The binder covered a patch made of one side of a helix, the long loop that follows it and the beginning of a strand, where hydrophobic side chains lay among charged ones and exposed backbone. This surface belonged to a DUF4286 family protein from Gammaproteobacteria, and the binder was a nanobody of 113 residues. All structures and binding effects here were predicted by computation, and none was measured.

The target sequence: MQTYTFIVLTNPSEGSEEEYNRWYEEQHIPDLLKVPGVIGAQRFRMAHDPMQANPLWRYLVIYELQTEDPKEVMDEVLRRVGGETMPMSEALDPHLFAVVYEPVSVGGGAP

The starting nanobody: QVQLVESGGGLVQPGRSLRLSCAASGYTKGFLIMAWYRQAPGKQRELVASIFSFGAKYYADSVKGRFTISRDNGKNTVYLQMNSLKPEDTAVYYCNVRSGNYWGQGTQVTVSS

A model of the two together, with the target as the first chain:
């Protein structure tokens, strides 16, 4: 078993931020946590953008995955997304970023 | 209003190929998920393949390696390329957008000797 980080950057659809946050907190996060191998989730909202880049995603979710193969976890997520066990919302802007990262050594580590 | 029109179904022999198309009409800003489902007689509708706005794809185990979902850049059209067809692929194939909110009327695929 290894740990991976699944990062998702999203925006609410225009005019739908309240519905988007409610759906994310009350429906989507709980549904993601039911997927075998997804063991944690934390949502974040952009606090500050020092680069003033455009376009930006205003929200981030970091999921912790514990699995032998993150592709298997993601295949199951993709199977569920949009179905009855993981309903999606029109309040979610479809332009998003979603990628799984693995840890790398940073050097000089403690034992 | 969004309308989905499937095409490309038909009767083919085992081992042959078909390409299904689904054209969405009506104004849309883009779809997060477009999908193909199928329903064989006496069975429940099942998910076959999905394609996401960001390019990810999902395939049911029964079709993985034989079917390819894709979409046309600049059009609201999704395709299902079905290779190495088997009799158990016989079903009505439905196009779907956004968690089952929009469905086409279906196209029949029959794989028979």
């Amino acid at each position: 078993m290894q740990t991976y980080t699944f990062i998702v950057l999203t925006n609410p659809s225009e005019g739908s931020e309240e519905e988007y946050n409610r759906w994310y907190e009350e429906q989507h996060i709980p549904d993601l946590l039911k997927v075998p191998g997804v063991i944690g989730a934390q949502r974040f909202r952009m606090a500050h953008d020092p680069m003033q880049a455009n376009p930006l995603w205003r929200y981030l979710v970091i999921y912790e995955l514990q699995t032998e193969d993150p592709k298997e976890v993601m295949d199951e997520v993709l199977r569920r997304v949009g179905g009855e066990t993981m309903p999606m919302s029109e309040a979610l802007d479809p332009h998003l970023f979603a990628v799984v990262y693995e840890p790398v050594s940073v050097g000089g580590g403690a034992p | 209003q969004v309308q989905l029109v499937e095409s490309g179904g038909g009767l083919v022999q085992p081992g042959r190929s078909l390409r299904l198309s689904c054209a969405a009409s009506g104004y849309t800003k883009g779809f997060l998920i477009m999908a193909w489902y199928r329903q064989a007689p006496g069975k429940q509708r099942e998910l076959v393949a999905s394609i996401f706005s960001f390019g990810a794809k999902y395939y049911a185990d029964s079709v993985k390696g034989r079917f390819t979902i894709s979409r046309d850049n600049g059009k609201n059209t999704v395709y299902l390329q079905m290779n190495s067809l088997k009799p158990e692929d016989t079903a009505v194939y439905y196009c779907n957008v956004r968690s089952g909110n929009y469905w086409g009327q279906g196209t029949q695929v029959t794989v028979s000797s």

Numbering runs sequentially along each chain, without an antibody scheme. Every substitution was in the binder and was made on the best design so far, called the template.

The first design combined F52→I in CDR2 with S99→N and G100→K in CDR3. F52 had rested on target L78 and V81, S99 had hydrogen-bonded to the backbone of target G82 and M88, and G100 had only grazed G82. So edited, the binder was predicted to bind more strongly, and it became the template. I52 kept both hydrophobic partners, N99 lost the hydrogen bonds, and K100 formed a salt bridge with target E90. The pose shifted, and binder R98 moved from E90 to lie against G82 and hydrogen-bond to the backbone of target R79 and V81. Having separate basic residues for the carboxylate and the backbone may have helped, though no substitution was isolated.

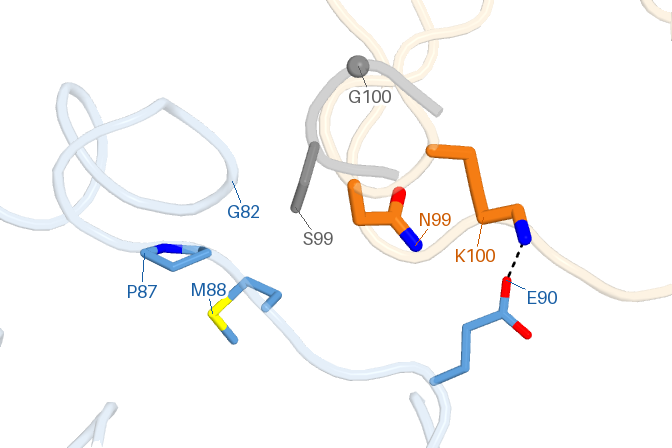
S99→N and G100→K, with old side chains in gray, new ones in orange, and target G82, P87, M88 and E90 in blue. Dashes in these pictures mark polar contacts in a single prediction; some don't hold up in repeat predictions, and the text doesn't count them.

Next came F54→I, A56→V and Y58→I, all in CDR2. On the target, F54 had touched L96, A56 had touched L78, and Y58 had covered L78 and R79. Grafting these onto the template greatly loosened its modelled grip. No reliable pose emerged, and the loss could not be divided among the three.

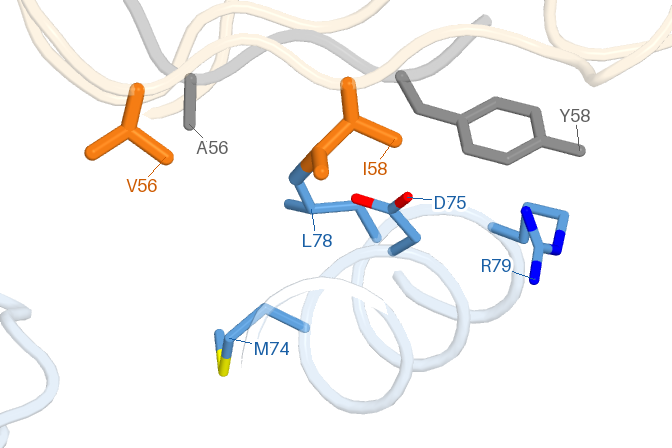
Y58→I and A56→V beside target M74, D75, L78 and R79.

I33→L changed a CDR1 residue that sat against target V81. It lowered predicted affinity sharply, leaving no dependable placement for the binder. Since the two side chains are isomers, shape probably mattered, perhaps the branch at the β-carbon.

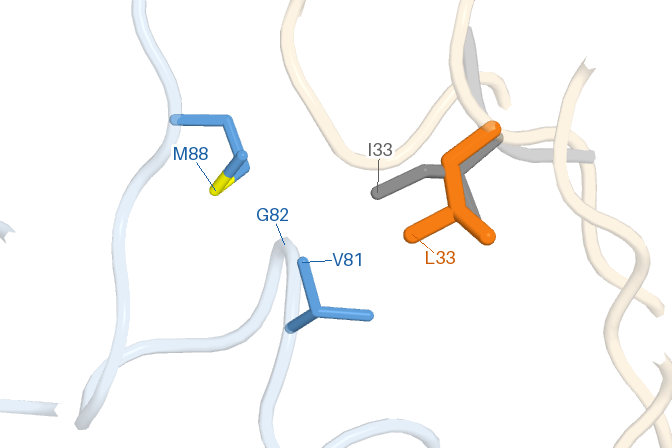
I33→L near target V81, G82 and M88.

A56→V was then tried alone, at the methyl group touching target L78. Engagement was expected to be severely impaired. With no trustworthy pose, contacts could not explain why, but valine alone was enough to spoil this template.

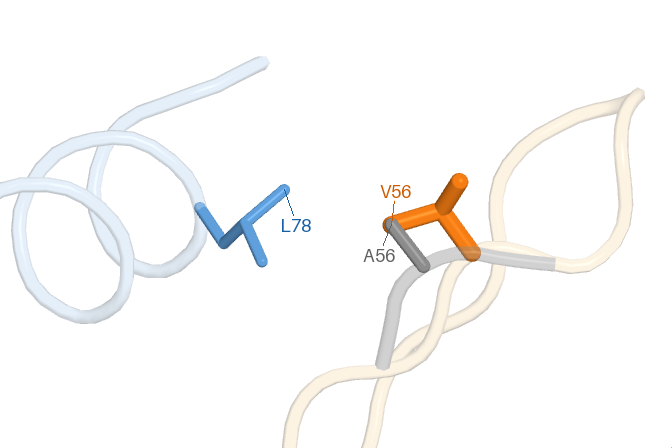
A56→V beside target L78.

R98→Y exchanged the arginine that lay on target G82 and hydrogen-bonded to the backbone of R79 and V81. The variant was computed to associate far less readily than the template, and its position was uncertain. Tyrosine probably could not replace a guanidinium group, which can donate hydrogen bonds to several carbonyls at once.

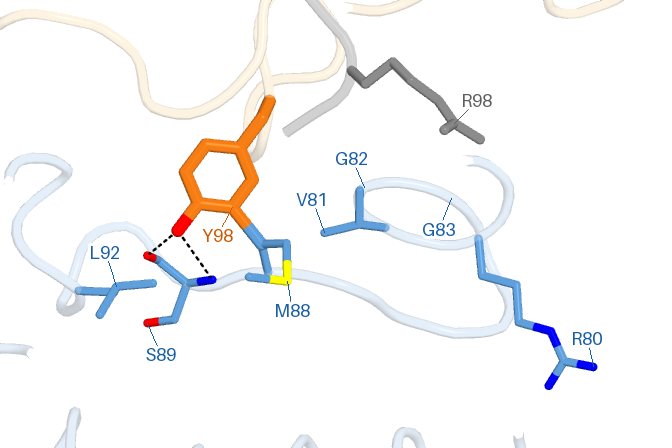
R98→Y with target R80, V81, G82, G83, M88, S89 and L92.

Y58→R replaced the ring lying across target L78 and R79. This binder was predicted to bind much less strongly and could not be placed with confidence. An aromatic ring presumably suited the leucine and the arginine's aliphatic stem better than another positive charge did.

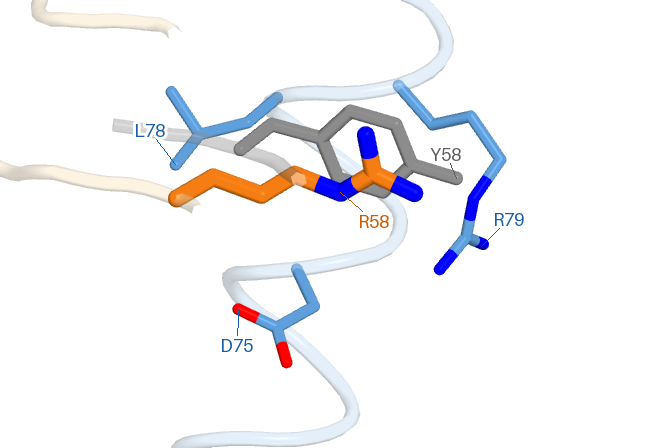
Y58→R near target D75, L78 and R79.

N99→M altered a residue that only brushed target G82 and M88. It loosened the modelled grip. The methionine did settle against M88, so the added contact did not explain the result.

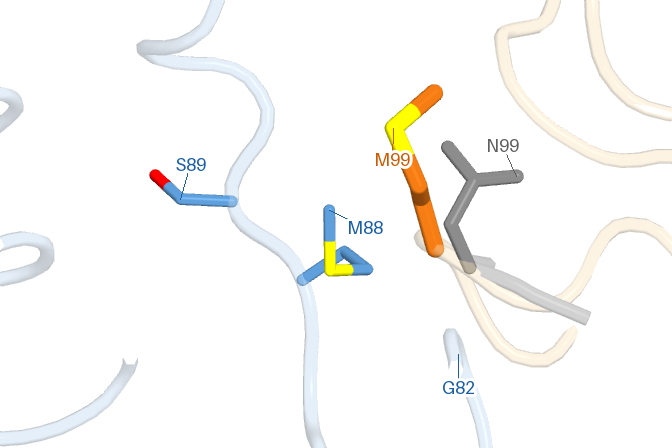
N99→M beside target G82, M88 and S89.

R98→K and N99→S together changed the hydrogen-bond donor to target R79 and V81 and its lightly engaged neighbour. Predicted affinity fell steeply, and no convincing complex formed. Lysine may have held the backbone less well, but the serine's share was not separated.

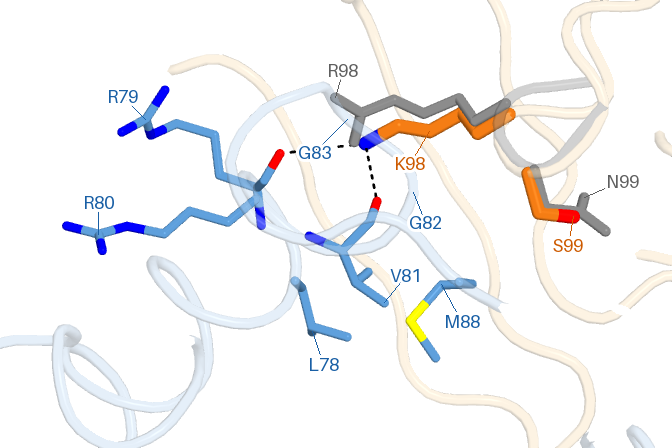
R98→K and N99→S with target L78 through G83 and M88.

F54→L and Y58→G removed two CDR2 rings, one from target L96 and the other from L78 and R79. Engagement was expected to suffer badly. The binder found no settled pose, plausibly because glycine left nothing to cover the helix, although the leucine may have contributed.

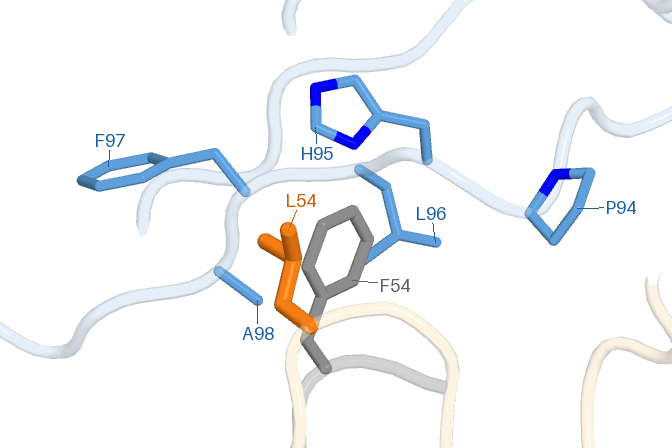
F54→L alongside target P94 through A98.

In CDR1, L32→M was paired with I33→V. L32 had rested on target M88 and P94, and I33 on V81. The variant was computed to associate more readily and became the template. V33 touched both V81 and G82, while M32 had no consistent partner. Binder F31 came to lie on target M88 and L92, and binder S53 lost its hydrogen bond to the P94 backbone. Valine kept the β-branch that leucine lacked and may have allowed a closer fit, but the credit belonged to the pair.

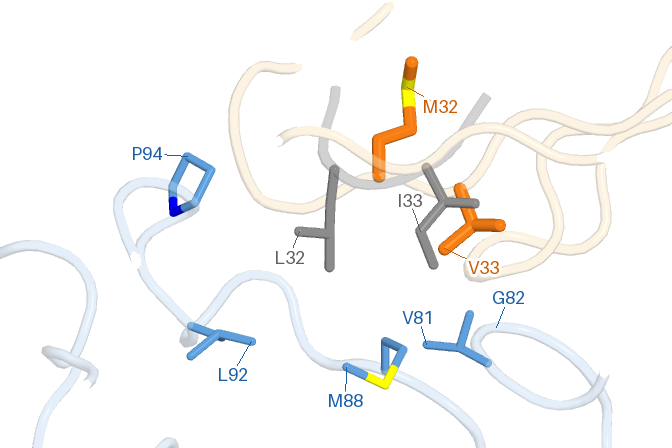
I33→V and L32→M with target V81, G82, M88, L92 and P94.

Y58→P again replaced the tyrosine over target L78 and R79. Predicted binding was far weaker, with no credible pose. Proline lacks both the aromatic face and a backbone NH, so it may have disturbed the binder's strand as well as uncovering the helix.

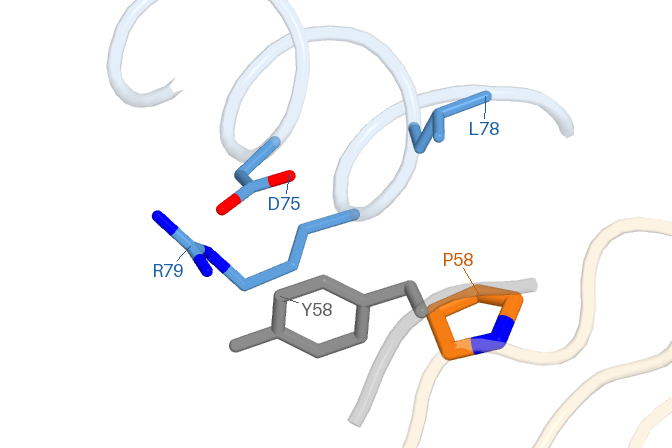
Y58→P near target D75, L78 and R79.

F54→I was next made alone, at the contact with target L96. It improved the modelled grip and was carried forward. I54 stayed on L96, while binder M32 took over target M88 and L92 from F31 and also reached P94. A salt bridge between binder framework K64 and target D75 was lost. The smaller side chain may have let CDR1 reseat against the loop.

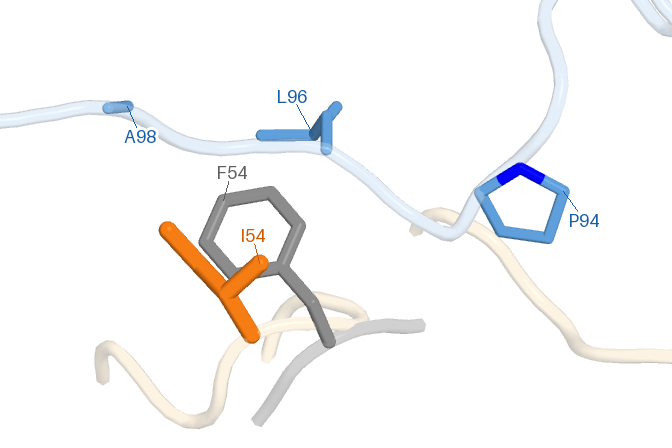
F54→I beside target P94, L96 and A98.

R98→K, now by itself, kept the charge at the position touching target G82 and the backbone of R79 and V81. It lowered predicted affinity. Lysine retained all those partners, so the difference presumably lay in something finer, such as the hydrogen-bond geometry of arginine's flat head.

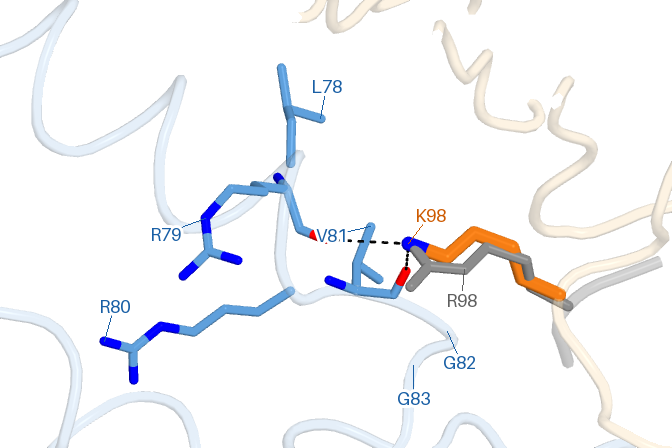
R98→K with target L78 through G83.

N99→M was repeated on this template, where the asparagine now lay against target M88. Engagement was again expected to be impaired. Methionine kept that contact and gained no other, suggesting that a longer, more flexible hydrophobic chain offered little here.

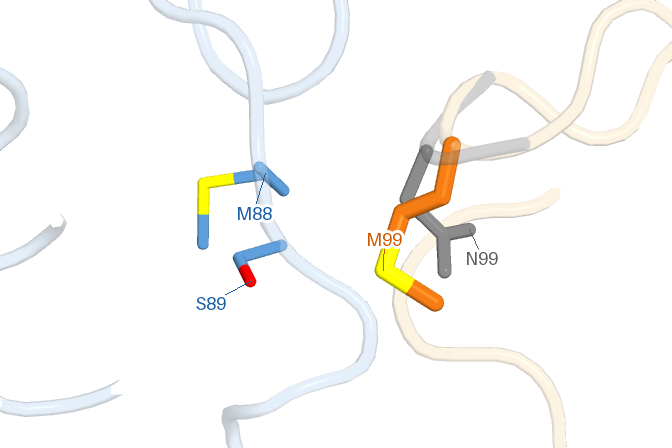
N99→M near target M88 and S89.

A56→W and R98→V changed the small contact with target L78 and the donor to the R79 and V81 backbone. This variant was computed to associate far less readily. W56 spread over target F6, M74, L78 and A98, and binder I54 also reached A98. However, V98 made no backbone hydrogen bonds and merely skimmed target E90, while binder M32 left M88. The added hydrophobic surface apparently could not make up for the arginine, or carried a cost of its own.

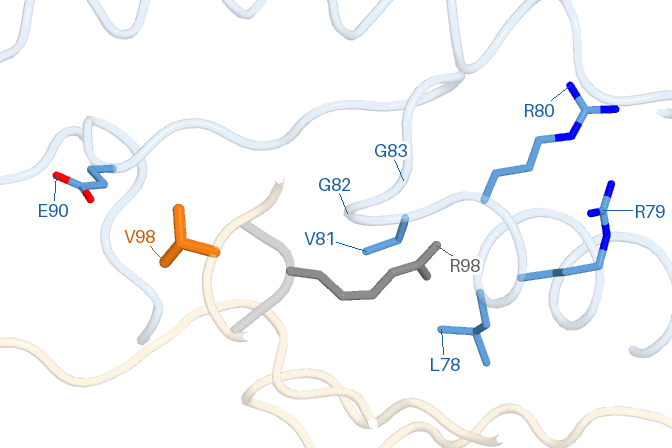
R98→V with target L78 through G83 and E90.

V33→L, I54→L and A56→G altered the residues on target V81, L96 and L78, respectively. The binder was predicted to bind much less strongly, and its orientation was unresolved. This agreed with the earlier leucine at 33, though any of the three could have contributed.

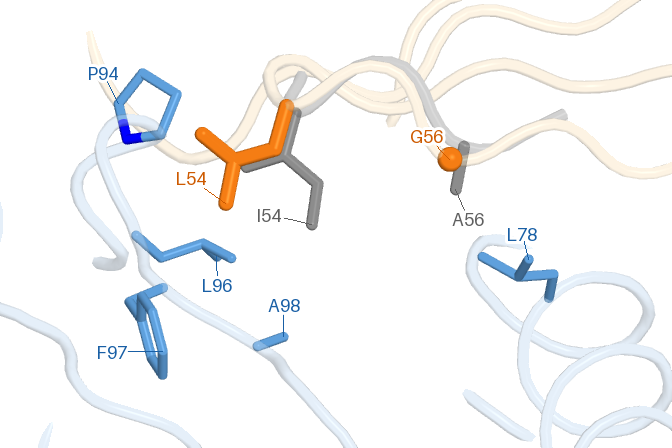
I54→L and A56→G near target L78, P94, L96, F97 and A98.

M32→H came with R98→Y. M32 had nestled among target M88, L92, P94 and L96, and R98 had held the backbone of R79 and V81. The pair greatly loosened the modelled grip. H32 hydrogen-bonded to the backbone of target S89 and L92 and touched L92, D93 and P94, while Y98 moved to E90. The new polar contacts seemingly did not repay the lost packing and arginine hydrogen bonds.

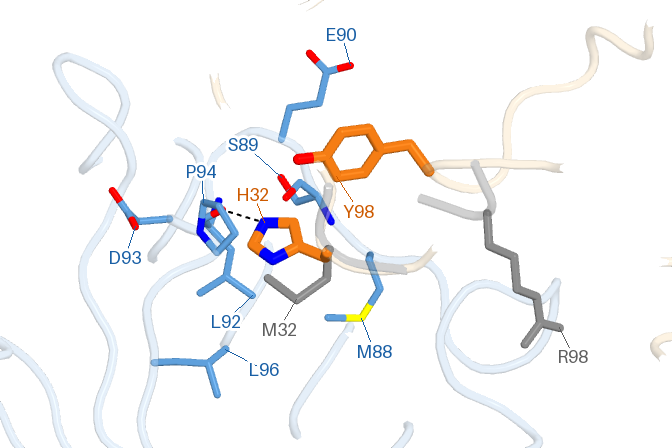
M32→H and R98→Y with target M88, S89, E90, L92, D93, P94 and L96.

K57→A trimmed a CDR2 lysine that scarcely reached target L78. It raised predicted affinity and was kept. Alanine was just as marginal at L78, but the salt bridge from binder K64 to target D75 returned. The benefit was probably indirect, perhaps a small adjustment in how the binder sat.

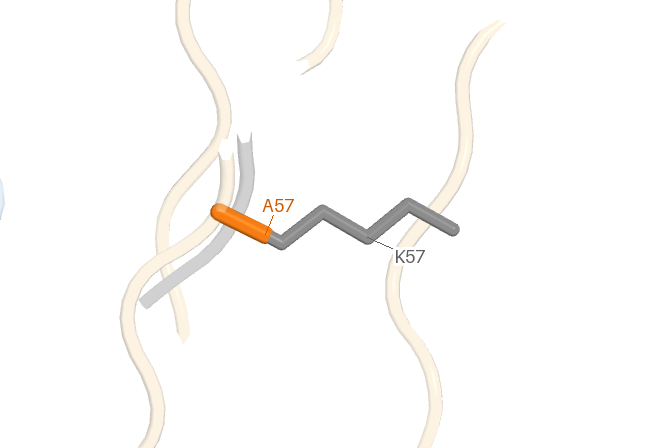
K57→A, with no target residue near enough to be drawn.

That design was the best overall, predicted to bind far better than the starting nanobody. It carried L32→M, I33→V, F52→I, F54→I, K57→A, S99→N and G100→K, and its interface was modelled with confidence.

The final sequence: QVQLVESGGGLVQPGRSLRLSCAASGYTKGFMVMAWYRQAPGKQRELVASIISIGAAYYADSVKGRFTISRDNGKNTVYLQMNSLKPEDTAVYYCNVRNKNYWGQGTQVTVSS

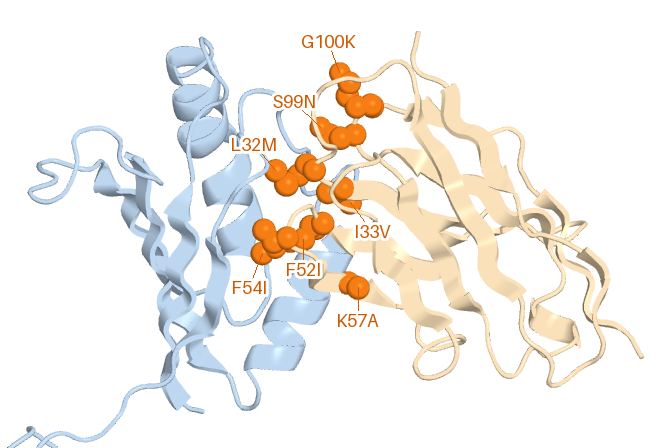
The whole final complex, with the target in pale blue, the binder in pale orange and the side chains that differ from the start as orange spheres.

The predictions favored a closely fitted hydrophobic face with a few polar anchors. On the helix, target L78 was best served by binder I52, a small A56 and an aromatic Y58, which also covered R79. Along the loop, β-branched residues at binder 33 and 54 suited target V81 and L96, and a flexible M32 fitted among M88, L92, P94 and L96. Arginine at binder 98 held the backbone at the helix's end, K100 and Y27 engaged target E90, K64 paired with target D75, and S53 hydrogen-bonded to the P94 backbone.

The models argued against replacing binder R98 or Y58, and against leucine at 33, valine at 56 and methionine at 99. They preferred alanine to lysine at 57, although neither made much contact. Extra contacts elsewhere never rescued a design that gave up the arginine's hold on the target backbone.